On one helix of the target, an arginine drew three acidic side chains from the starting binder, two from the binder's first helix and one from its second. That arginine belongs to the Yqey-like protein from Gammaproteobacteria, the target throughout. Every structure and every effect on binding described here was computed, and none was measured.

Target sequence: MSAIKTAITDAVKQAMRAGDKPRVSALRMVTAAIKQQEVDSRAELSDAEVLQVLSKMVKQRREALEQYEQAGRDDLAAKERSELEIIAEFLPQPLSDAELDGMVDAAIAETGASDVRSMGQVMGVLKPRVQGRADMGAVSARVKARLSG

Starting binder sequence: DDEEEELDEIEEPLDIQYLIYRQIFYFYMRQIIKIAKKIKKVNGKKGKKKKKKLKKLLKILQQQLIYIEIVLEILEKMIEKLLDKEEKKDDDDD

In silico complex, binder last:
Amino acid sequence: MSAIKTAITDAVKQAMRAGDKPRVSALRMVTAAIKQQEVDSRAELSDAEVLQVLSKMVKQRREALEQYEQAGRDDLAAKERSELEIIAEFLPQPLSDAELDGMVDAAIAETGASDVRSMGQVMGVLKPRVQGRADMGAVSARVKARLSG
Amino acid sequence: DDEEEELDEIEEPLDIQYLIYRQIFYFYMRQIIKIAKKIKKVNGKKGKKKKKKLKKLLKILQQQLIYIEIVLEILEKMIEKLLDKEEKKDDDDD
């Protein structure tokens, strides 16, 4: 049983008791997304699989948020931002730049990587360690910069 | 308990329907972004006809997004109404 899934279902109950309707709506959409994936896979999701569901939801909302901000639609942007904040409560704390740099350096050292041809090996080591705590595009860029230079 | 089971059946399909329309919304938004990027890349006289077709497609997709937003608003109100019913039930039982 996923600890993250349990935390989310408990948060639904707490939000319902508090009468926090926007929070209930956002959290029940999350539990529905988890349930949809569990039906599709015919198995309960692990913590890693729940994090993948949450990360997809975050990516979708960040894309919408960027569009609404560019269009000057602050009310719609606020809705997306609010949902992002709610989902973020169940993600691991984001890595600082220093923490991320340290992890990238460690992964390069562990793999013995010396050029960009080893990028896949480095990214394979990093992905499970940074899952849900960093944007993988930013991680990739940091690795590439180190291996290129 | 038949009453509890009946309420779960109503709420669960509505939650799933809301999720599906949110997923469709984000899919259309992503397509709109892709089409807008293609329009910026089209240059020259040979591209004028293609650019006009892409702008027409973009307008159609934007109109569909408006319809999806209306459906989402309706579903949000239906969910809110069901949450009000659940809140009153809990108060009465306490």
């Amino acid at each position: 049983m996923s600890a993250i899934k349990t935390a989310i279902t408990d948060a639904v109950k707490q939000a319902m008791r508090a009468g926090d309707k926007p929070r209930v709506s956002a959290l029940r959409m999350v539990t529905a997304a988890i349930k949809q994936q569990e039906v599709d896979s015919r198995a309960e999701l692990s913590d890693a699989e729940v994090l993948q569901v949450l990360s997809k939801m975050v990516k979708q909302r960040r894309e919408a948020l960027e569009q609404y901000e560019q269009a000057g639609r602050d009310d719609l942007a606020a809705k997306e931002r609010s949902e992002l904040e709610i989902i973020a409560e169940f993600l691991p704390q984001p890595l600082s730049d220093a923490e991320l740099d340290g992890m990238v350096d460690a992964a390069i050292a562990e793999t013995g990587a010396s050029d960009v041809r080893s990028m896949g090996q480095v990214m394979g080591v990093l992905k499970p360690r940074v899952q849900g705590r960093a944007d993988m595009g930013a991680v990739s860029a940091r690795v590439k910069a180190r291996l290129s230079g | 308990d038949d009453e509890e089971e009946e309420l779960d059946e109503i709420e669960e399909p509505l939650d799933i329907q809301y999720l599906i329309y949110r997923q469709i919304f984000y899919f259309y938004m992503r397509q709109i972004i892709k089409i807008a990027k293609k329009i910026k890349k089209v240059n020259g006289k040979k591209g004028k006809k293609k650019k006009k077709k892409l702008k027409k497609l973009l307008k159609i997709l934007q109109q569909q997004l408006i319809y999806i937003e209306i459906v989402l608003e309706i579903l949000e109100k239906m969910i809110e109404k069901l949450l009000d019913k659940e809140e009153k039930k809990d108060d009465d039982d306490d």

The arginine is the target's Arg28, met by the binder's Glu11, Asp15 and Glu86. Around it the target is largely basic, with Arg17, Lys21, Lys35, Arg61 and Lys79, but Glu80 and Glu83 form an acidic patch. Between the charges lie Met29, Ala32, Ala33, Ala64 and Tyr68. The binder, a minibinder of 94 residues, covered this surface mostly with its first helix. In each round, edits were made to the template, the best design so far.

### Round 1: D15E and Y26A

Together, D15E and Y26A were predicted to be harmless, leaving the design about level with the template, which stayed as it was. Binder Asp15 had met target Arg28 through a salt bridge, and Glu15 kept it while also touching Ala32. Binder Tyr26 had covered Gln60, Arg61 and Ala64 and hydrogen-bonded to Glu80; Ala26 kept only slight contact with Ala64 and Tyr68. The binder also shifted, and its Ile16 and Phe25 gained nonpolar contacts that may have offset the losses.

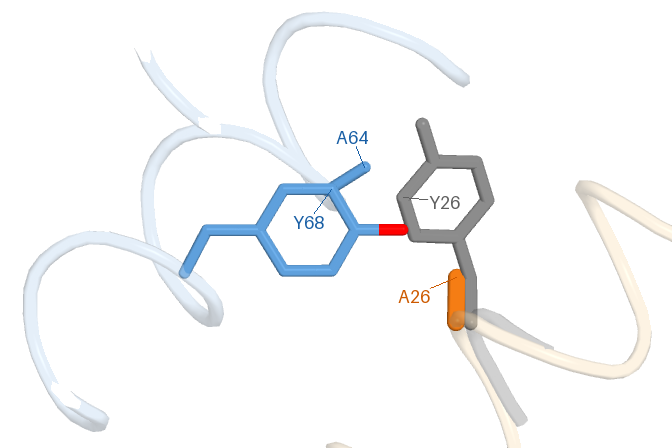
Close-up of Y26A, with the old side chain in gray, the new one in orange and the target's Ala64 and Tyr68 in blue. Throughout, dashed lines are the polar contacts of just the one model drawn; the discussion ignores those that don't recur across predictions.

### Round 2: L19I and R22Y

With L19I and R22Y, the modelled interaction became far weaker, and neither edit was kept. In the template, binder Leu19 lay against target Ala32, Ala33 and Gln36, while binder Arg22 rested on Met29 and formed salt bridges with Glu80 and Glu83, despite having Arg61 and Lys79 nearby. The new complex was not modelled confidently enough to read its contacts. Tyrosine's lack of positive charge may have mattered, but the pair can't separate the two edits.

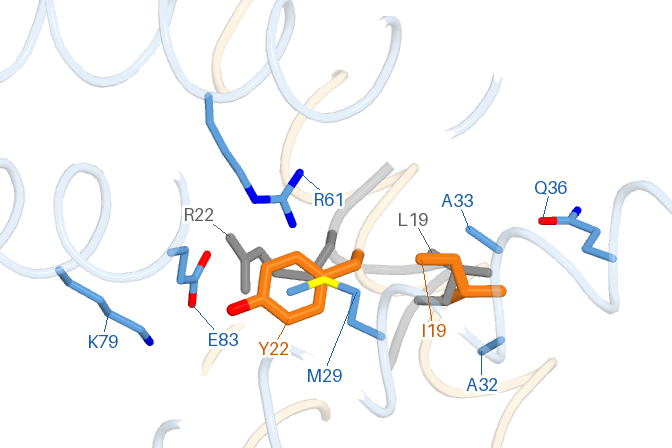
Close-up of L19I and R22Y, with the target's Met29, Ala32, Ala33, Gln36, Arg61, Lys79 and Glu83.

### Round 3: R22Q

R22Q, tried alone, was predicted to be severely harmful, so the template kept Arg22. Glutamine is polar but uncharged, and cannot form the salt bridges that arginine made with target Glu80 and Glu83. That loss is the likeliest reason, although the model again gave no reliable placement for the new side chain.

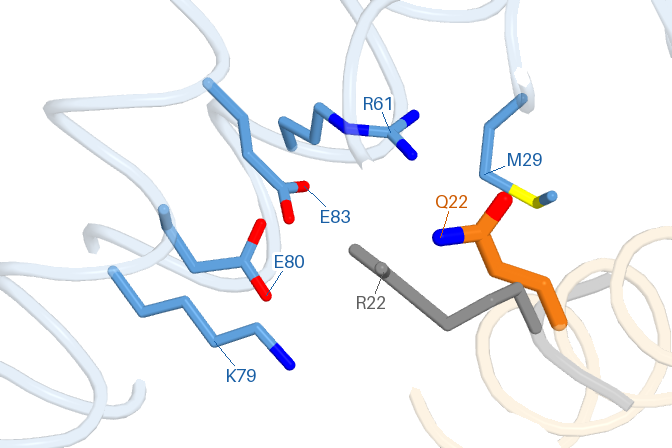
Close-up of R22Q, with the target's Met29, Arg61, Lys79, Glu80 and Glu83.

### Round 4: R22Q and E87N

R22Q returned with E87N on the second helix, and the predicted effect was negative; the template was unchanged. This time Gln22 could be placed: it still touched target Met29 and hydrogen-bonded to Arg61, but the salt bridges to the acidic patch were gone. Binder residue 87 was marginal either way, with Glu87 grazing Gly19 and Lys21 and Asn87 grazing Met16. Elsewhere, Glu11 and Glu12 lost their salt bridges with Arg28 and Lys35. A neutral side chain at 22 probably left the target's glutamates unanswered.

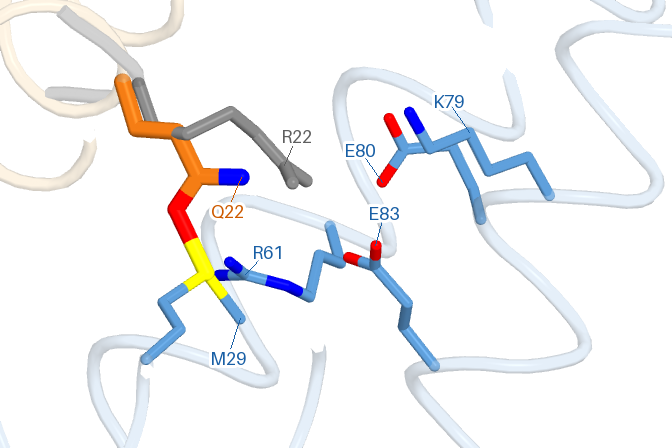
Close-up of R22Q, with the target's Met29, Arg61, Lys79, Glu80 and Glu83.

### Round 5: D15E

D15E on its own was expected to hurt, and the template kept Asp15. Both side chains are acidic, and glutamate is longer by one carbon. Glu15 still touched target Arg28 and still formed the salt bridge, so the listed contacts don't explain the decline.

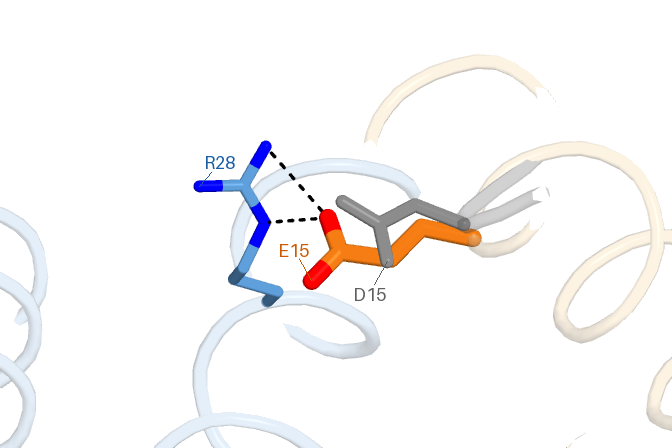
Close-up of D15E, with the old binder laid onto the new pose and the target's Arg28 drawn.

### Round 6: I16F and I33V

I16F and I33V together were predicted to be helpful, and both entered the template. Binder Ile16 had made no steady contact with the target, whereas Phe16 reached Ala32, Lys35 and Gln36. Val33, smaller than isoleucine, kept the contact with Gln67. The larger aromatic surface at 16 is a plausible source of the gain, though neither edit was tested alone.

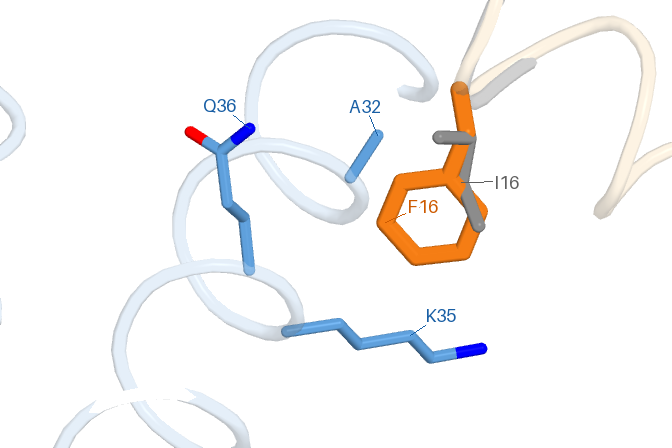
Close-up of I16F, with the target's Ala32, Lys35 and Gln36.

### Round 7: E11K and D15Q

The modelled interaction got weaker with E11K and D15Q, and the template was left alone. Binder Glu11 and Asp15 had both formed salt bridges with target Arg28. Lys11 made no steady contact, and Gln15 touched the arginine without a charge to offer it. Binder Tyr18 gained a hydrogen bond to Lys79, while Phe16 lost its contact with Lys35. Removing two negative charges beside an arginine, and adding a positive one, probably accounts for much of the loss.

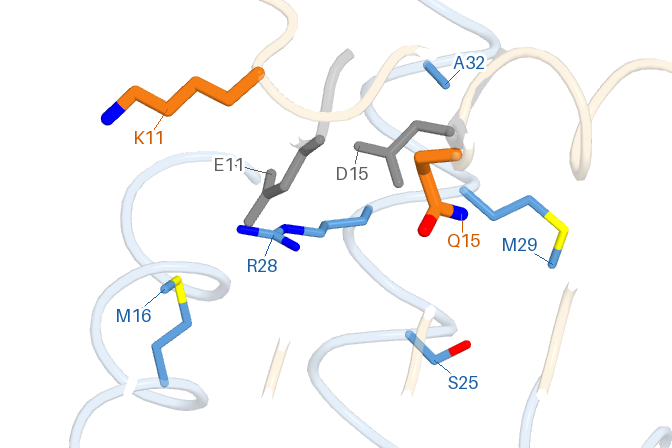
Close-up of E11K and D15Q, with the target's Met16, Ser25, Arg28, Met29 and Ala32.

### Round 8: E11L

E11L, a single edit, was predicted to be helpful and joined the template. Binder Glu11 had given target Arg28 both contact and a salt bridge; Leu11 kept only the contact. Two acids nearer the start of the helix made new salt bridges, Asp8 with Arg28 and Glu4 with Arg17. The arginine's charge was therefore still answered, which may be why a nonpolar side chain was tolerated here and even favored.

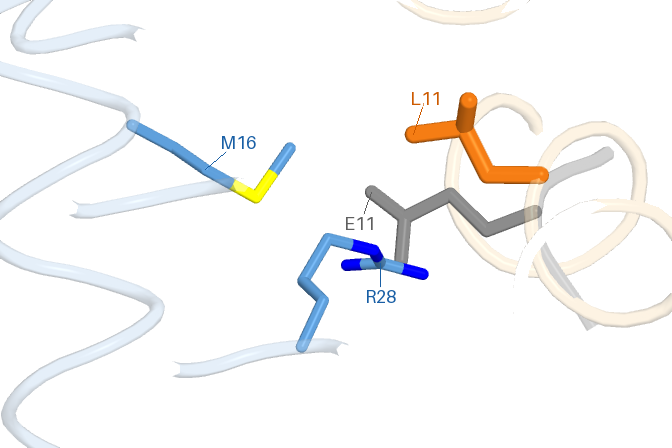
Close-up of E11L, with the target's Met16 and Arg28.

### Round 9: D91I

D91I made no real difference to the predicted binding, and the template kept Asp91. This position lies near the end of the binder's second helix, and neither the acidic aspartate nor the nonpolar isoleucine made steady contact with the target. A neutral result fits a side chain away from the interface.

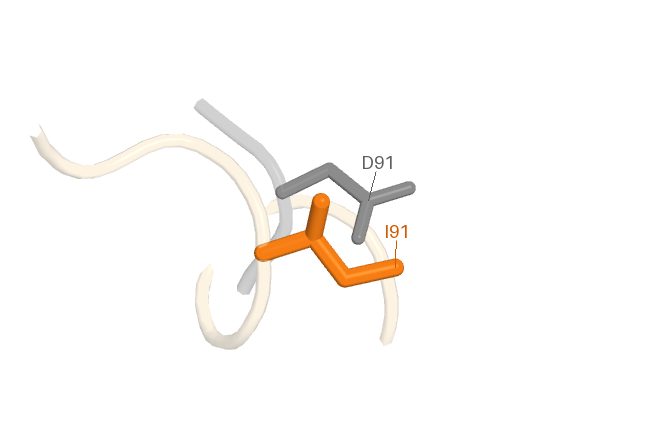
Close-up of D91I, with no target residue close enough to be drawn.

### Round 10: E12Q and R22A

E12Q and R22A were jointly predicted to be harmful, and neither was carried forward. Binder Glu12 had held target Lys35 in a salt bridge; Gln12 only grazed Lys35 and Arg28. Ala22 kept a trace of contact with Met29 and nothing with Glu80 or Glu83. Both edits removed a charge that had faced its opposite, a likely reason for the loss, though their shares can't be told apart.

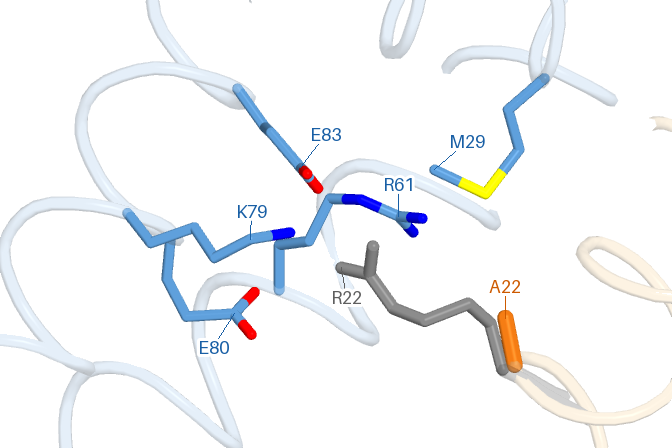
Close-up of R22A, with the target's Met29, Arg61, Lys79, Glu80 and Glu83.

### Round 11: M29Y and E80S

The predicted effect of M29Y with E80S was positive, and both edits became part of the template. Binder Met29 had touched target Ala64, Gln67 and Tyr68; Tyr29 kept the last two. On the second helix, binder Glu80 had made no steady contact, while Ser80 hydrogen-bonded to Lys21. Binder Gln23 moved its hydrogen bond from Gln36 to Gln60, and Phe25 reached Leu76. Aromatic contact at 29 and the new polar contact at 80 may both have contributed, but the pair leaves their shares open.

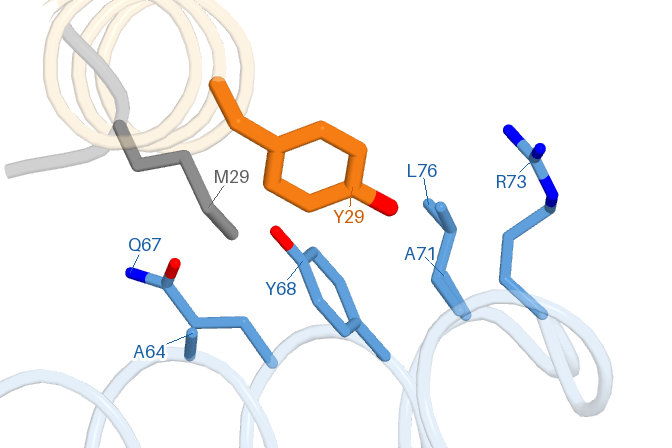
Close-up of M29Y, with the target's Ala64, Gln67, Tyr68, Ala71, Arg73 and Leu76.

### Round 12: D15E and R22Q

D15E and R22Q were expected to hurt as a pair, so the template held. Glu15 kept the salt bridge with target Arg28 and also touched Met29. Gln22 hydrogen-bonded to Arg61 but lost Met29 and both glutamates. The hydrogen bond from binder Ser80 to Lys21 disappeared too. The missing positive charge at 22 is again the plainest explanation.

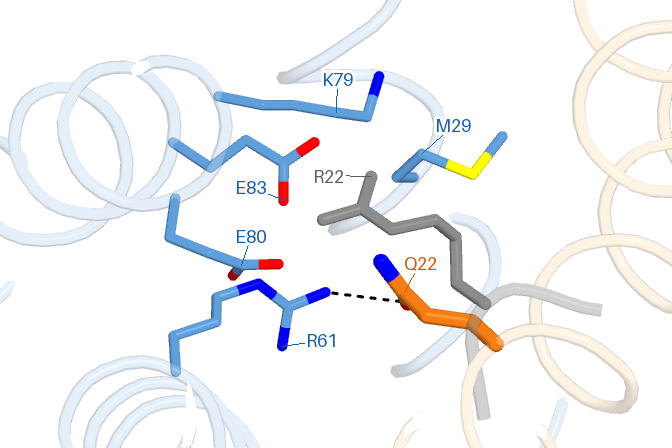
Close-up of R22Q, with the target's Met29, Arg61, Lys79, Glu80 and Glu83.

### Round 13: D94Q

D94Q was predicted to be harmless, neither better nor worse than the template, which kept Asp94. The residue is the binder's last, in a loose tail, and neither aspartate nor glutamine made steady contact with the target. Its distance from the interface probably explains the flat result.

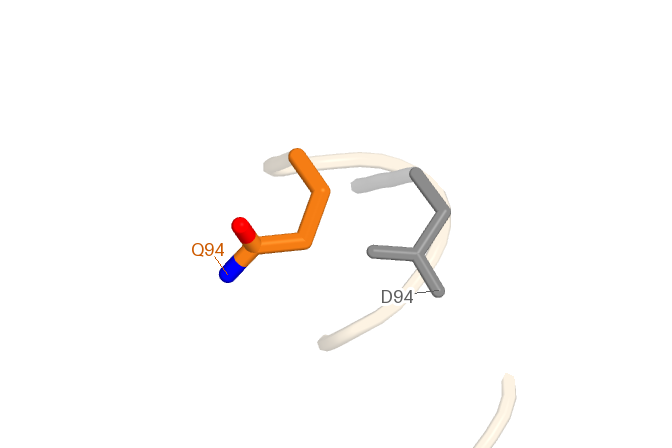
Close-up of D94Q, with the old binder laid onto the new pose and no target residue close enough to be drawn.

### Round 14: F16W and R22G

F16W and R22G left the modelled interaction far weaker, and both were dropped. Trp16 still lay against target Lys35 and Gln36 but lost Ala32. Gly22, with no side chain to speak of, made no steady contact, so the salt bridges with Glu80 and Glu83 vanished. That loss probably weighed heavily, but the round can't judge tryptophan by itself.

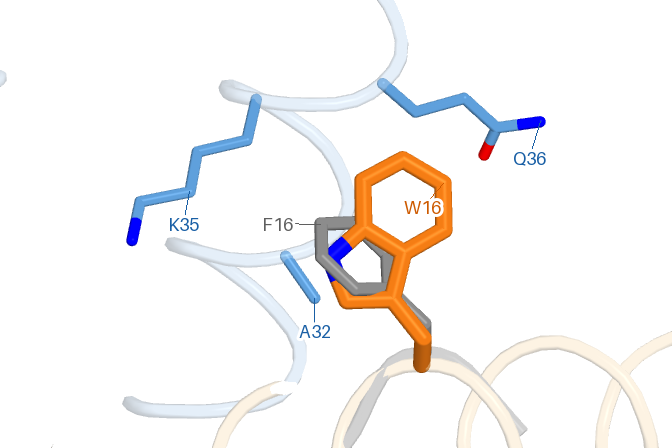
Close-up of F16W, with the target's Ala32, Lys35 and Gln36.

### Round 15: R22L and Q23L

R22L and Q23L were together predicted to be strongly harmful, and the template stayed put. The binder settled in a different pose, where Leu22 touched target Arg28, Thr31 and Ala32, and Leu23 touched Lys35 and Gln36. Lost were Arg22's salt bridges and the hydrogen bond from Gln23 to Gln60. New nonpolar contacts apparently did not make up for the missing charge and polarity.

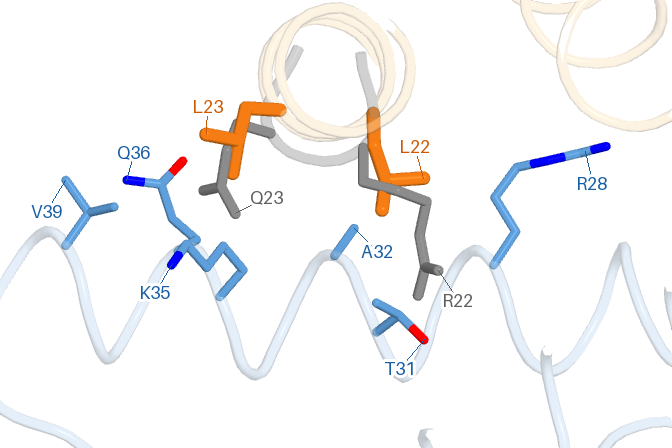
Close-up of R22L and Q23L, with the old binder laid onto the new pose and the target's Arg28, Thr31, Ala32, Lys35, Gln36 and Val39.

### Round 16: L7A and Y29F

L7A with Y29F had a negative predicted effect, and neither edit was adopted. Binder Leu7 had rested on target Met16, which the smaller Ala7 no longer reached. Phe29 kept Gln67 and Tyr68 and added Ala64, so contact there did not shrink. Elsewhere, Tyr18 lost its hydrogen bond to Lys79, and Arg22 lost its salt bridge with Glu80. The lost nonpolar contact at 7 may have contributed, but the edits were not separated.

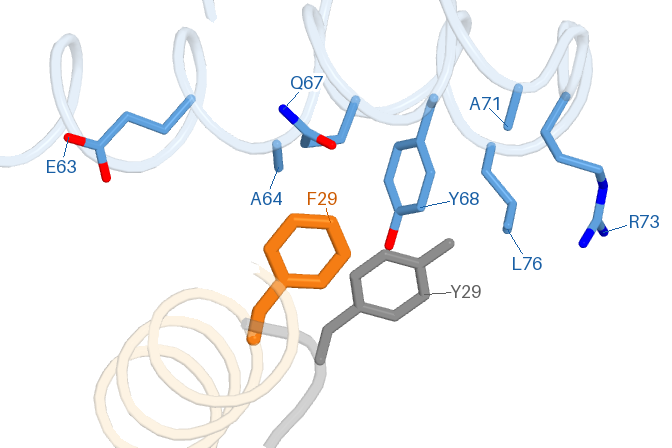
Close-up of Y29F, with the target's Glu63, Ala64, Gln67, Tyr68, Ala71, Arg73 and Leu76.

### The final design

The best design was the template from round 11, carrying E11L, I16F, M29Y, I33V and E80S. Its modelled interaction was far stronger than the starting binder's, and its interface was predicted with confidence.

Final binder sequence: DDEEEELDEILEPLDFQYLIYRQIFYFYYRQIVKIAKKIKKVNGKKGKKKKKKLKKLLKILQQQLIYIEIVLEILEKMISKLLDKEEKKDDDDD

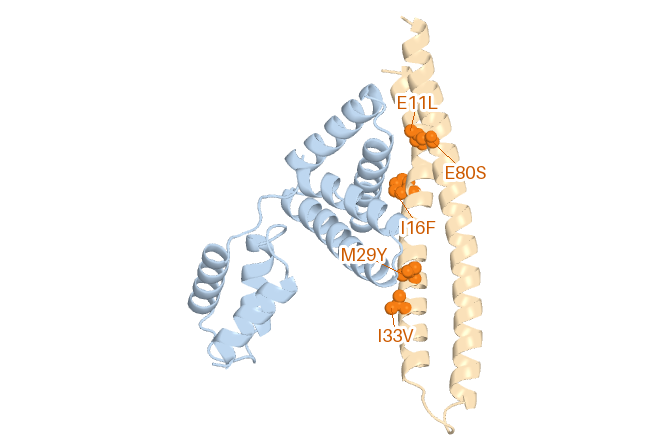
The whole final complex, with the target in pale blue, the binder in pale orange and the side chains that differ from the start as orange spheres.

### What this target wants from a binder

The predictions most clearly favored a positive charge at binder position 22, facing target Glu80 and Glu83. Glutamine alone was strongly harmful there, and every design that replaced the arginine, whether with glutamine, tyrosine, alanine, glycine or leucine, fared worse.

Around target Arg28, they favored acids, but not at every neighboring position. Leucine at 11 helped on its own while Asp8 and Asp15 supplied the charge. Aspartate is the safer choice at 15: glutamate hurt alone, though it was neutral alongside Y26A. An acid at 12, facing Lys35, also looks worth keeping, on the weaker evidence of a paired edit.

Aromatic side chains suited positions 16 and 29, as phenylalanine and tyrosine, but each arrived with a partner edit. Leu7, Leu19 and Gln23 are best kept for now, since their replacements were tested only in harmful pairs. The value of Tyr26 remains unsettled. Positions 91 and 94 offered little to gain. Above all, the predictions advise against trading Arg22's charge for nonpolar contact.